# Nanobody substitutions against L-threonylcarbamoyladenylate synthase

The target was L-threonylcarbamoyladenylate synthase from an Acholeplasmataceae bacterium.

Target sequence: MEELSLKEFLNLGKKDLKGKVIVFPTDTIYGIGALIDDYDGIKKIFDLKQRPYDRPLANLCFSIEQVKQYVVKIPNSVKEILAVDWPGALTVIFQKKPELELPFNKETVSFRMPLSIVALKILKNFGPLATTSINIHGTKELNDLDSIKEAFGSQIDYIITDKEIFSSVPSTVIDATGEELKVLREGQIKIRA

Starting nanobody, numbered sequentially along the chain: DVQLVESGGGLVQPGGSLRLSCAASGDIFNLISMGWYRQAPGKQRELVATINIDGSIYYADSVKGRFTISRDNAKNTVYLQMNSLRPEDTAVYYCNALRISGGNQKEEYWGQGTLVTVSS

This is the structural model for those sequences.
């Protein structure tokens, strides 16, 4: 396990993240993540959390251009919403490109662009990260570095030590896999009809 | 704080063209998007076009194919080239910018607006 400042972490190459599990601050809490296409890194996160493999992780992204690499299309129904509400507490489920093999994803893939300078710099530099809360599945997440290190330190490869101010903003989740979008969970961001 | 200054509005005949400019100044680091909204009398403000820091662009359906957004990063300025103007394009056009603050809050900034009138 290495504790790095954001600046030190950004000096790494993408190869240094292969098979690695990263703890970093997001806009809401500390997240634990791995490169979106990294089977070994993502499997370590599932195993650490004791999470069912049929419940894929959400992905954090820096931009719509990153998302386009993994999805069949950005439907017209969500283009304005993304232009207005990302970055923010909005998770969008898309149809995954069928030719891509993403760990533990079947036909869909979800993305959120976090409202966090630290997270966005990481995502810009390395690409999307499959990311989730730091807890055993079904238990309360840990959100301080000392507790995280004590509970999971032997299973973490990198910890980003830069501090963030977290926000408890409820996330909106929309399904954009079809012609018309569906609101699966309404949070702070309200979806206009 | 970010300051946005629009220019380029005016009166034009249907089928004509105008080019709007919006210059950003101040704490412009961590700007993540800039764009244009418009508000016609008695209507709600509507999104016209945006350009994100990665170059991705959005156009409202009502202007797609007629309007072009672009930016000059050296001047921190975005442009809206408006062609084939119609009377329904008449509105006050507002420049908008989105910044992430040091506390990870989304901050929106607005210009004062520039009037575009399309009339014979």
């Amino acid at each position: 396990m290495e504790e790095l400042s954001l600046k030190e972490f950004l000096n790494l190459g993408k190869k240094d993240l292969k098979g690695k599990v990263i703890v970093f601050p997001t806009d809401t809490i500390y997240g634990i993540g791995a490169l979106i296409d990294d089977y070994d890194g993502i499997k370590k996160i599932f195993d650490l959390k004791q999470r069912p493999y049929d419940r894929p992780l959400a992905n954090l992204c820096f931009s719509i251009e990153q998302v386009k690499q993994y999805v069949v299309k950005i439907p017209n129904s969500v283009k304005e919403i993304l232009a207005v509400d990302w970055p923010g507490a909005l998770t969008v489920i898309f149809q995954k490109k069928p030719e891509l093999e993403l760990p533990f994803n079947k036909e869909t893939v979800s993305f959120r662009m976090p409202l966090s300078i630290v997270a966005l710099k990481i995502l810009k530099n390395f690409g999307p990260l499959a990311t989730t809360s730091i807890n055993i599945h079904g238990t309360k997440e840990l959100n301080d570095l000392d507790s995280i290190k004590e509970a999971f330190g032997s299973q973490i490869d990198y910890i980003i030590t830069d501090k963030e101010i977290f926000s408890s903003v409820p996330s909106t989740v929309i399904d954009a896999t079809g012609e018309e979008l569906k609101v699966l969970r309404e949070g702070q961001i309200k979806i206009r009809a | 704080d970010v300051q946005l200054v629009e220019s380029g509005g005016g009166l034009v005949q249907p089928g004509g063209s105008l080019r709007l400019s919006c210059a950003a100044s101040g704490d412009i680091f961590n700007l993540i998007s800039m764009g244009w909204y418009r508000q016609a009398p008695g209507k709600q403000r509507e999104l016209v076009a945006t350009i994100n820091i990665d170059g991705s662009i959005y156009y409202a359906d009502s202007v797609k194919g007629r309007f072009t957004i672009s930016r000059d990063n050296a001047k921190n300025t975005v442009y809206l080239q408006m062609n084939s103007l119609r009377p329904e394009d008449t509105a006050v056009y507002y420049c908008n910018a989105l910044r992430i603050s040091g506390g990870n809050q989304k901050e929106e900034y607005w210009g004062q607006g520039t009037l575009v009138t399309v009339s014979s």

All structures and binding changes here were computed rather than measured.

## CDR2 and the target's F62 region

The first candidate combined D54N and S56K in the binder's CDR2. D54 had rested against target F62 and S63, hydrogen bonding to the latter, while S56 touched target E65. Predicted binding was greatly reduced relative to the starting design. The model could not place this variant reliably, so it offered no contacts to explain the drop.

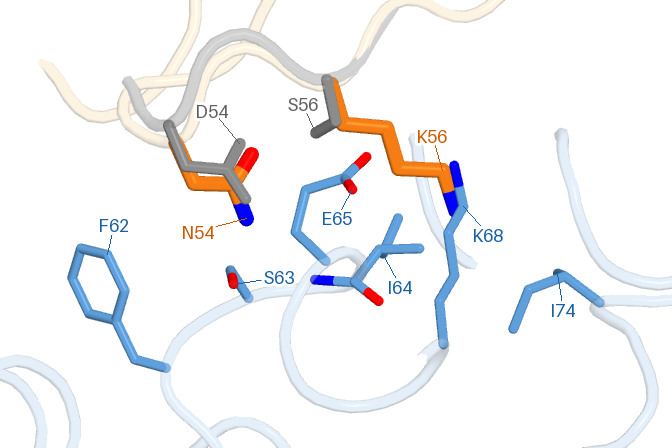
D54N and S56K laid onto the earlier pose near target F62, S63 and E65, with old side chains gray, new ones orange and target residues blue. Each close-up shows one of several predicted models, with close polar atoms joined by dashes; the text follows the consensus of the predictions, so the two can differ.

Next came T50R and I53M, where T50 had grazed target A83 and I53 lay against target F62. Predicted binding was essentially unchanged, and the starting design remained the running best. R50 hydrogen bonded to the A83 backbone and M53 kept the F62 contact, so an added hydrogen bond did not guarantee a gain.

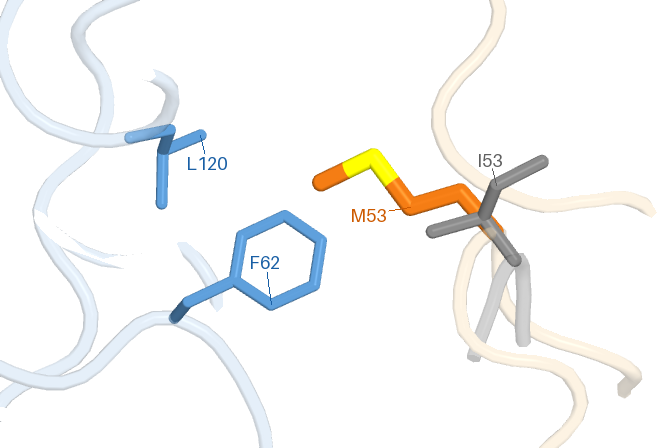
I53M beside target F62 and L120.

## The target backbone from A83 to P87

S33R in CDR1 was paired with K106R in CDR3. S33 had no consistent partner, while K106 touched target L115 and hydrogen bonded to the backbone of target D85 and P87. Computed binding went up, and this candidate became the running best.

R33 now lay against target V84 and bonded to the backbone of A83, V84 and W86. R106 kept the L115 contact and bonded to the backbone of V84 and P87. A target helix ends here, and helix ends often expose carbonyl oxygens that suit arginine's long reach and hydrogen bond donors. That probably helped, though neither substitution was tested alone.

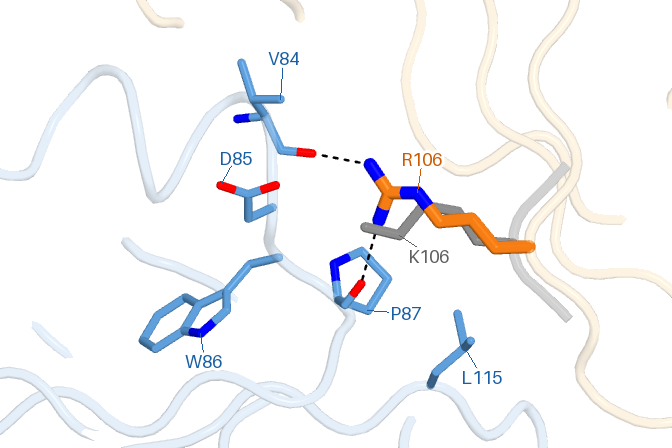
K106R with target V84, D85, W86, P87 and L115.

R33W and I53L then replaced the backbone-bonding R33 and an isoleucine that by now only brushed target F62. The candidate ranked lower than the running best. W33 made just glancing contact with target A83, V84, W86 and P87, L53 stayed marginal, and binder S56 lost target E65. Bulk apparently could not replace arginine's hydrogen bonds.

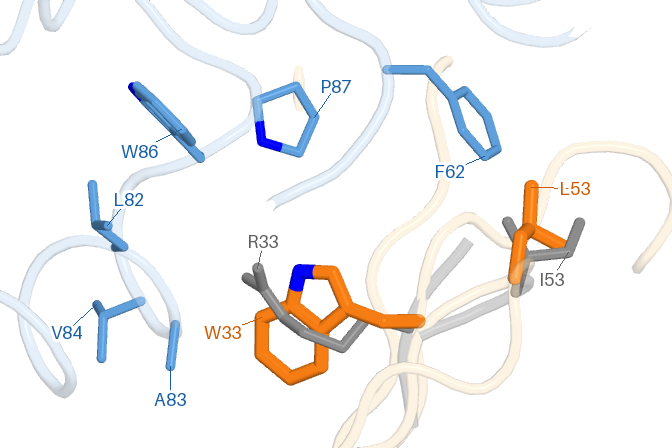
R33W and I53L near target F62, A83, V84, W86 and P87.

## Binder position 54 and the surrounding contacts

Another candidate carried D54S and Y58W. D54 had touched target F62 and bonded to S63, while Y58 lay along target K79, E80 and A83. Computed binding fell sharply. S54 touched F62 and S63 without the hydrogen bond, and W58 no longer reached K79. Among other changes, binder R33 lost its bond to target W86 and binder L98 lost target P87. The larger ring may have fitted the helix poorly, but its effect was not isolated.

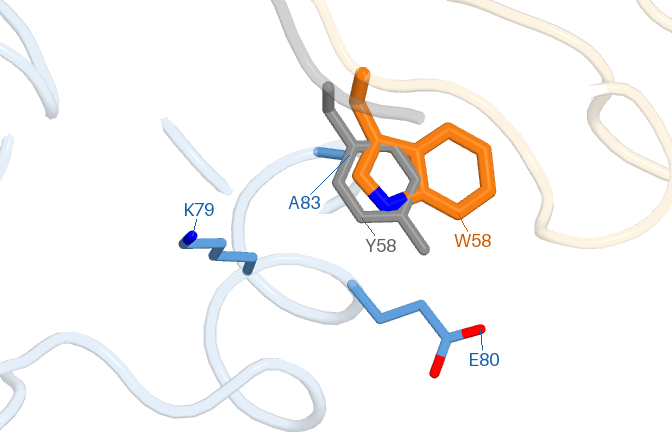
Y58W against target K79, E80 and A83.

T50V and D54W altered the light touch on target A83 and, again, the aspartate at target F62 and S63. The pair was predicted to weaken binding. V50 still only grazed A83, while W54 spread over target F62, L120 and K124. The S63 bond and binder S56's contact with target E65 disappeared, and the wider aromatic contact seemingly did not compensate.

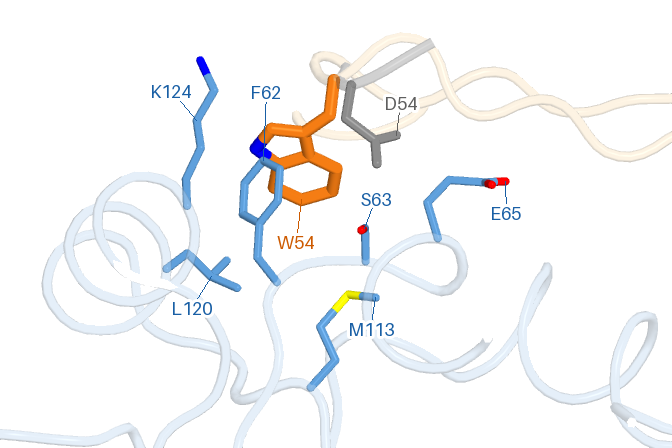
D54W among target F62, S63, L120 and K124.

D54T changed the same aspartate, this time alongside N104L in CDR3. N104 had sat against target L115 and S116, hydrogen bonding to E164 and the I117 backbone. This candidate ranked far lower. The pose shifted, with T54 against target F62 and L120, L104 over at target D27 and S167, and binder R33 losing its bonds to A83 and W86. Leucine's side chain cannot hydrogen bond, which plausibly released CDR3 from its site.

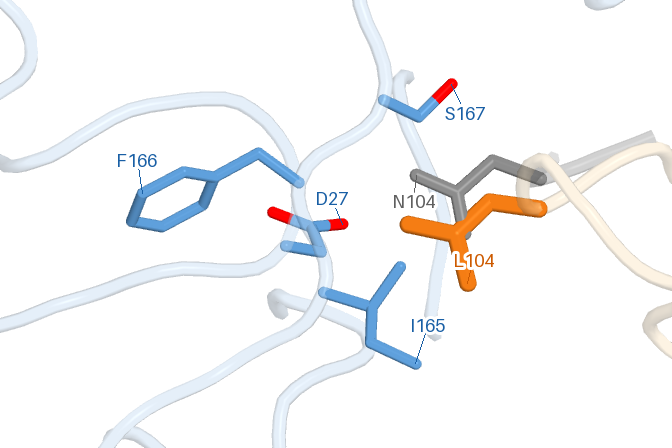
N104L near target D27 and S167, with the old binder laid onto the new pose.

In the next candidate, D54H replaced the partner of target F62 and S63, and I100W replaced an isoleucine resting on target L115 and I117. Predicted binding was much reduced. No dependable pose emerged. Tryptophan may have been too large for that hydrophobic patch, although the histidine could also have been responsible.

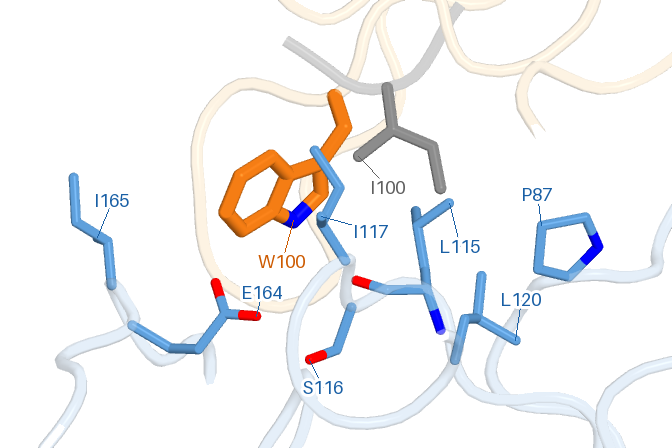
I100W near target L115, S116 and I117.

D54S was also tried with S56T, at the residues touching target F62 and S63 and target E65, respectively. Computed binding went down, leaving the running best with just S33R and K106R. S54 touched F62 and S63 without a hydrogen bond, T56 met target I64, and binder R106 lost its bond to target P87. The lost polar contacts may have mattered in this setting.

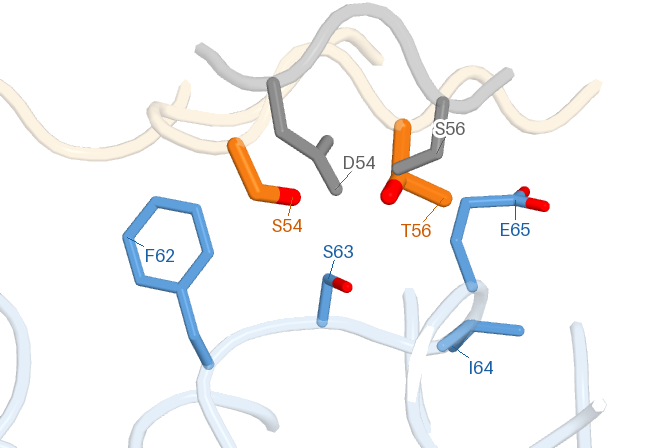
D54S and S56T beside target F62, S63, I64 and E65.

## The surface around target W86 and L115

N52R and I53V changed an asparagine with no lasting target contact and the isoleucine that skimmed target F62. Predicted binding improved, and both substitutions were carried forward.

R52 hydrogen bonded to the backbone of target L82, A83 and W86, while V53 remained peripheral. The gain came even though binder R33 lost its W86 bond, D54 its S63 bond and S56 its E65 contact. Another arginine reaching the helix end was the likeliest explanation, though valine's share was not separated.

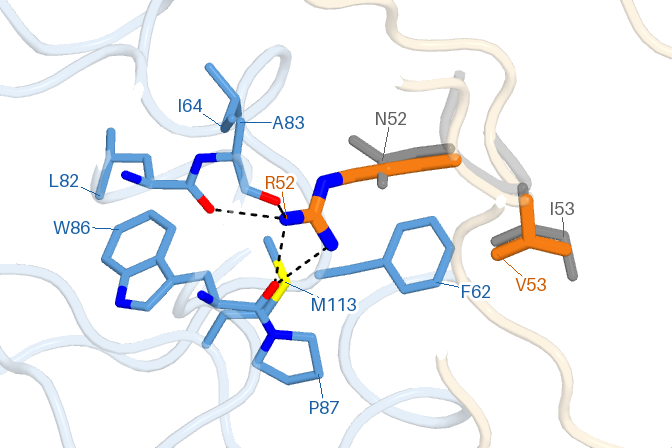
N52R and I53V with target F62, L82, A83 and W86.

On this running best, N30M was combined with R106W. N30 had touched target I117, and R106 had bonded to the backbone of target V84 and P87 while leaning on L115. The candidate ranked far lower, and its placement on the target was uncertain. Losing arginine's backbone bonds was a plausible cause, with N30M as a confounder.

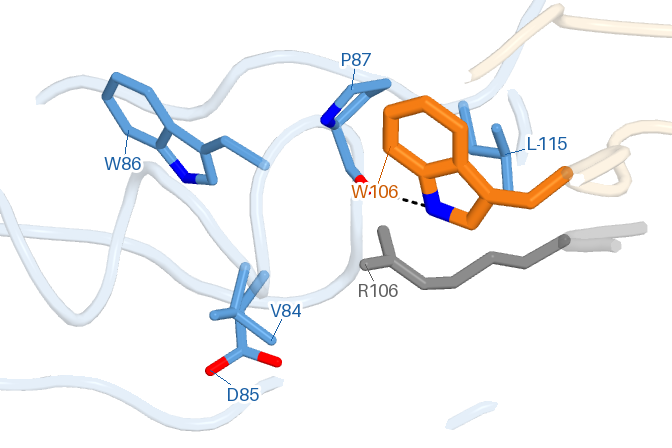
R106W near target V84, P87 and L115.

L98G and G103N changed CDR3 residues with only faint contacts, L98 to target W86 and P87 and G103 to target I165. Computed binding stayed about level, and neither was kept. G98 had no regular partner, while N103 settled against I165. Binder R52 and D54 gained contacts around target S63 and I64, but R33 and R52 lost some backbone bonds, so the changes may have cancelled.

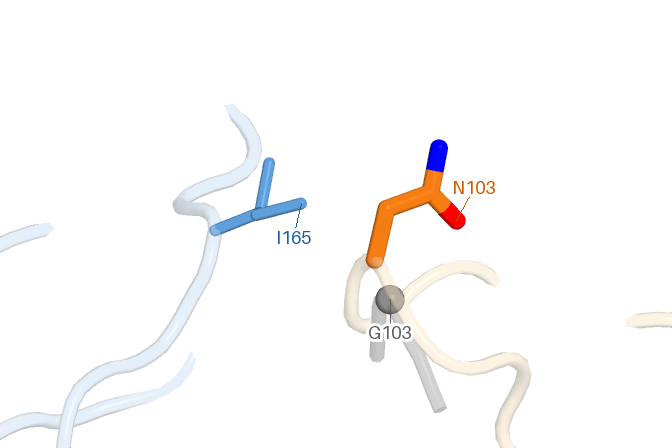
G103N beside target I165.

R33L and R106K replaced the arginines bonded to the target backbone at A83 and V84 and at V84 and P87, respectively. Together they were predicted to weaken binding. L33 merely brushed A83, while K106 kept P87 and L115 but lacked the V84 bond. Binder R52 also lost its bond to A83. This fitted the idea that the helix end favored arginine's donors over a hydrophobic side chain or lysine's lone amine.

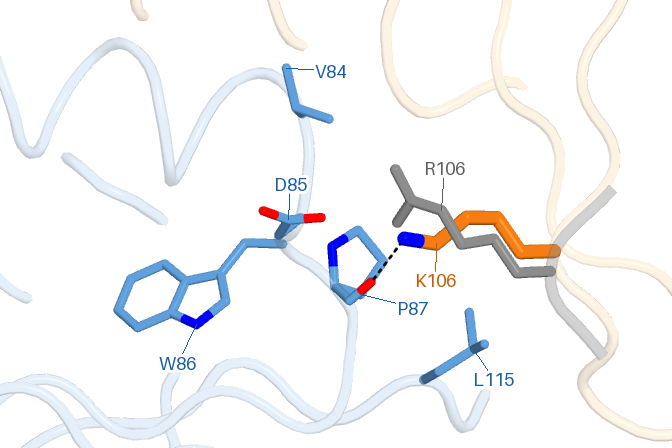
R106K with target V84, P87 and L115.

R33E and N104K followed. R33 had bonded to the backbone of target A83 and V84, and N104 had touched target L115 and S116 and bonded to E164. Computed binding dropped steeply, and the model found no trustworthy pose. Glutamate would be expected to repel carbonyl oxygens, and any attraction between the lysine and E164 was evidently not enough.

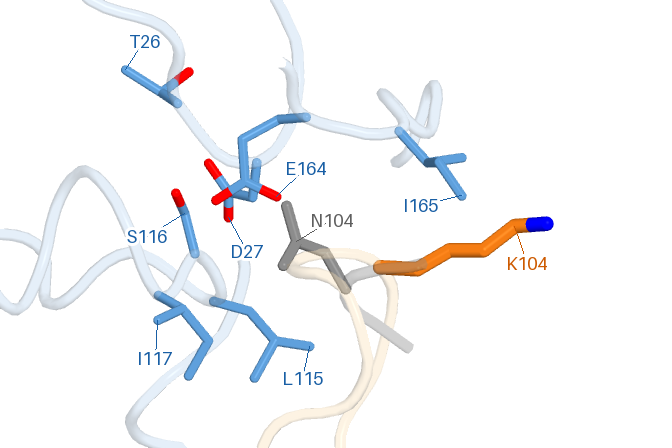
N104K near target L115, S116 and E164.

Y58F removed the hydroxyl from the ring lying on target K79, E80 and A83, while R106V shortened the side chain serving target V84, P87 and L115. Predicted binding was greatly reduced. With no reliable pose, the cause could only be inferred, but valine's inability to replace the arginine's bonds seemed the more drastic change.

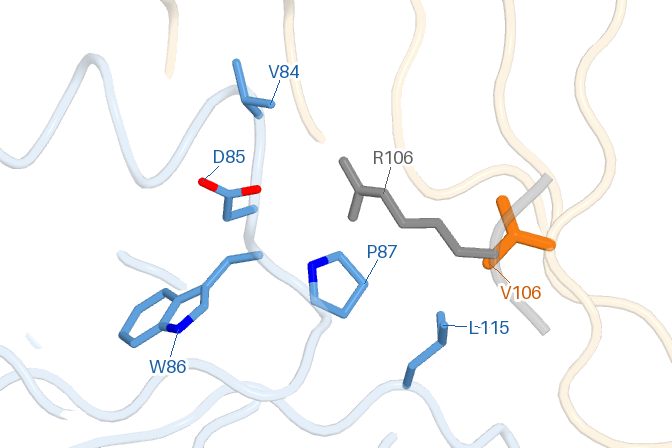
R106V near target V84, W86, P87 and L115.

V53I restored isoleucine at the fringe of target F62, and N104F replaced the amide at target L115, S116 and E164. This candidate ranked far below the running best. I53 still hardly met F62, whereas F104 left its former partners for target S167, and binder R52 lost its A83 bond. As with leucine, a nonpolar residue at 104 appeared unable to hold the asparagine's site.

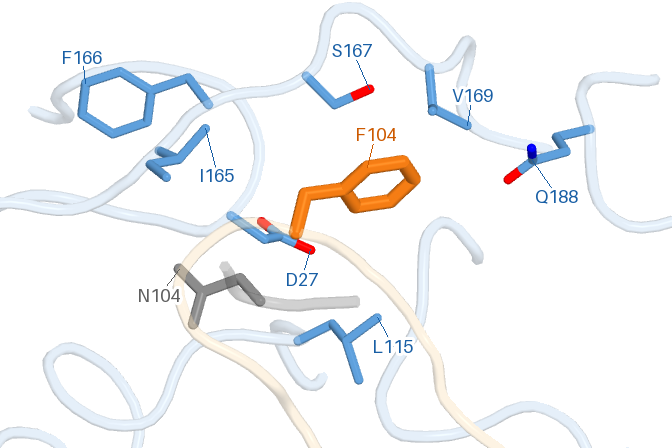
N104F with target L115, I165, F166 and S167.

## CDR2 between target F62 and M113

D54S was next combined with E108D. In this running best, D54 touched target F62 but no longer bonded to S63, and E108 had no persistent target contact. Computed binding went up, making this the new running best.

S54 stayed on F62, and D108 still had no steady partner. Binder R52 settled against target W86, V53 against F62 and S56 against I64, although the R52 bond to A83 and the R106 bond to P87 were lost. Serine may have let CDR2 sit closer once aspartate's hydrogen bond was already gone. However, the earlier D54S candidates had different companion substitutions, and an indirect effect of E108D could not be excluded.

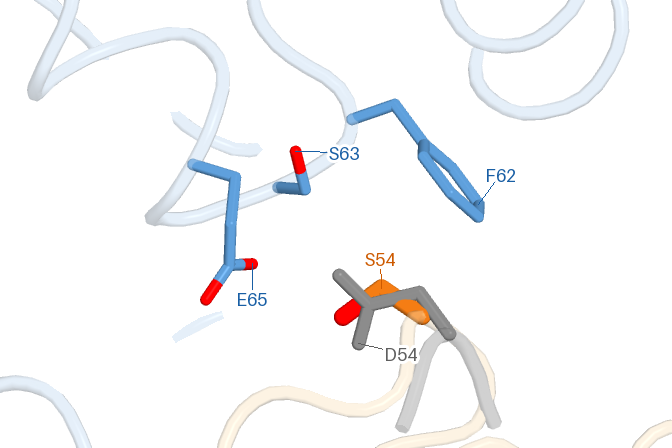
D54S beside target F62, S63 and E65.

R52M was then tried with R106I. R52 had bonded to the backbone of target L82 and W86 and rested on W86 and M113, while R106 bonded to the target's V84 backbone and touched L115. The pair was predicted to weaken binding severely, and no convincing pose remained. Neither new side chain donates hydrogen bonds, suggesting that hydrophobic contact alone was insufficient here.

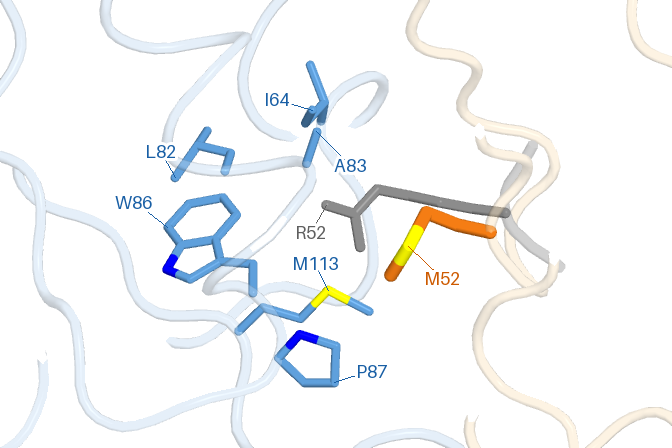
R52M among target L82, A83, W86 and M113.

## What this target wants from a binder

The best design overall carried S33R, N52R, I53V, D54S, K106R and E108D. It ranked far higher than the starting nanobody, with a confidently predicted interface.

Its sequence: DVQLVESGGGLVQPGGSLRLSCAASGDIFNLIRMGWYRQAPGKQRELVATIRVSGSIYYADSVKGRFTISRDNAKNTVYLQMNSLRPEDTAVYYCNALRISGGNQREDYWGQGTLVTVSS

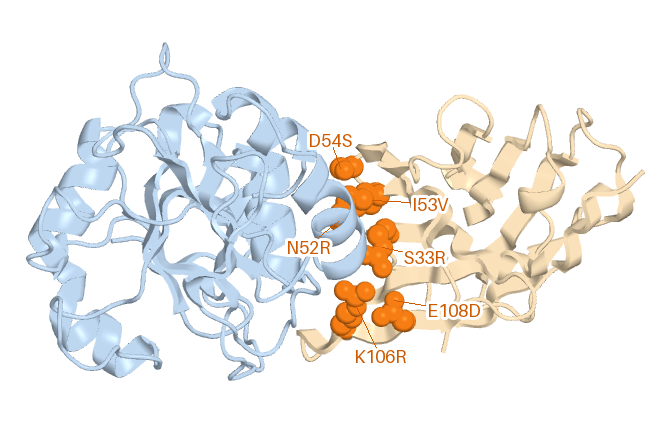
The whole final complex, with the target pale blue, the binder pale orange and side chains that differ from the start as orange spheres.

Above all, the predictions favored arginines at binder positions 33, 52 and 106, donating hydrogen bonds to the target backbone from L82 to W86. Every candidate that replaced any of them ranked lower. They also favored a small polar amide at binder 104, where asparagine touched target L115 and S116 and bonded to E164.

Around those anchors, the favored design kept binder Y58 along the target helix at K79, E80 and A83, and the aliphatic I100 on target L115 and I117. Binder N30 also touched I117, while I32 and L98 covered target P87. The compact V53 and S54 sat on target F62, though serine at 54 was favored only in the candidate that also had R52, V53 and D108. Binder S56 touched target I64 and bonded to E65.

The predictions argued against hydrophobic or acidic replacements for the arginines, against leucine, phenylalanine or lysine at 104, and against tryptophan at 33, 54, 58, 100 or 106. Because substitutions always came in pairs, these preferences were best supported where several candidates agreed.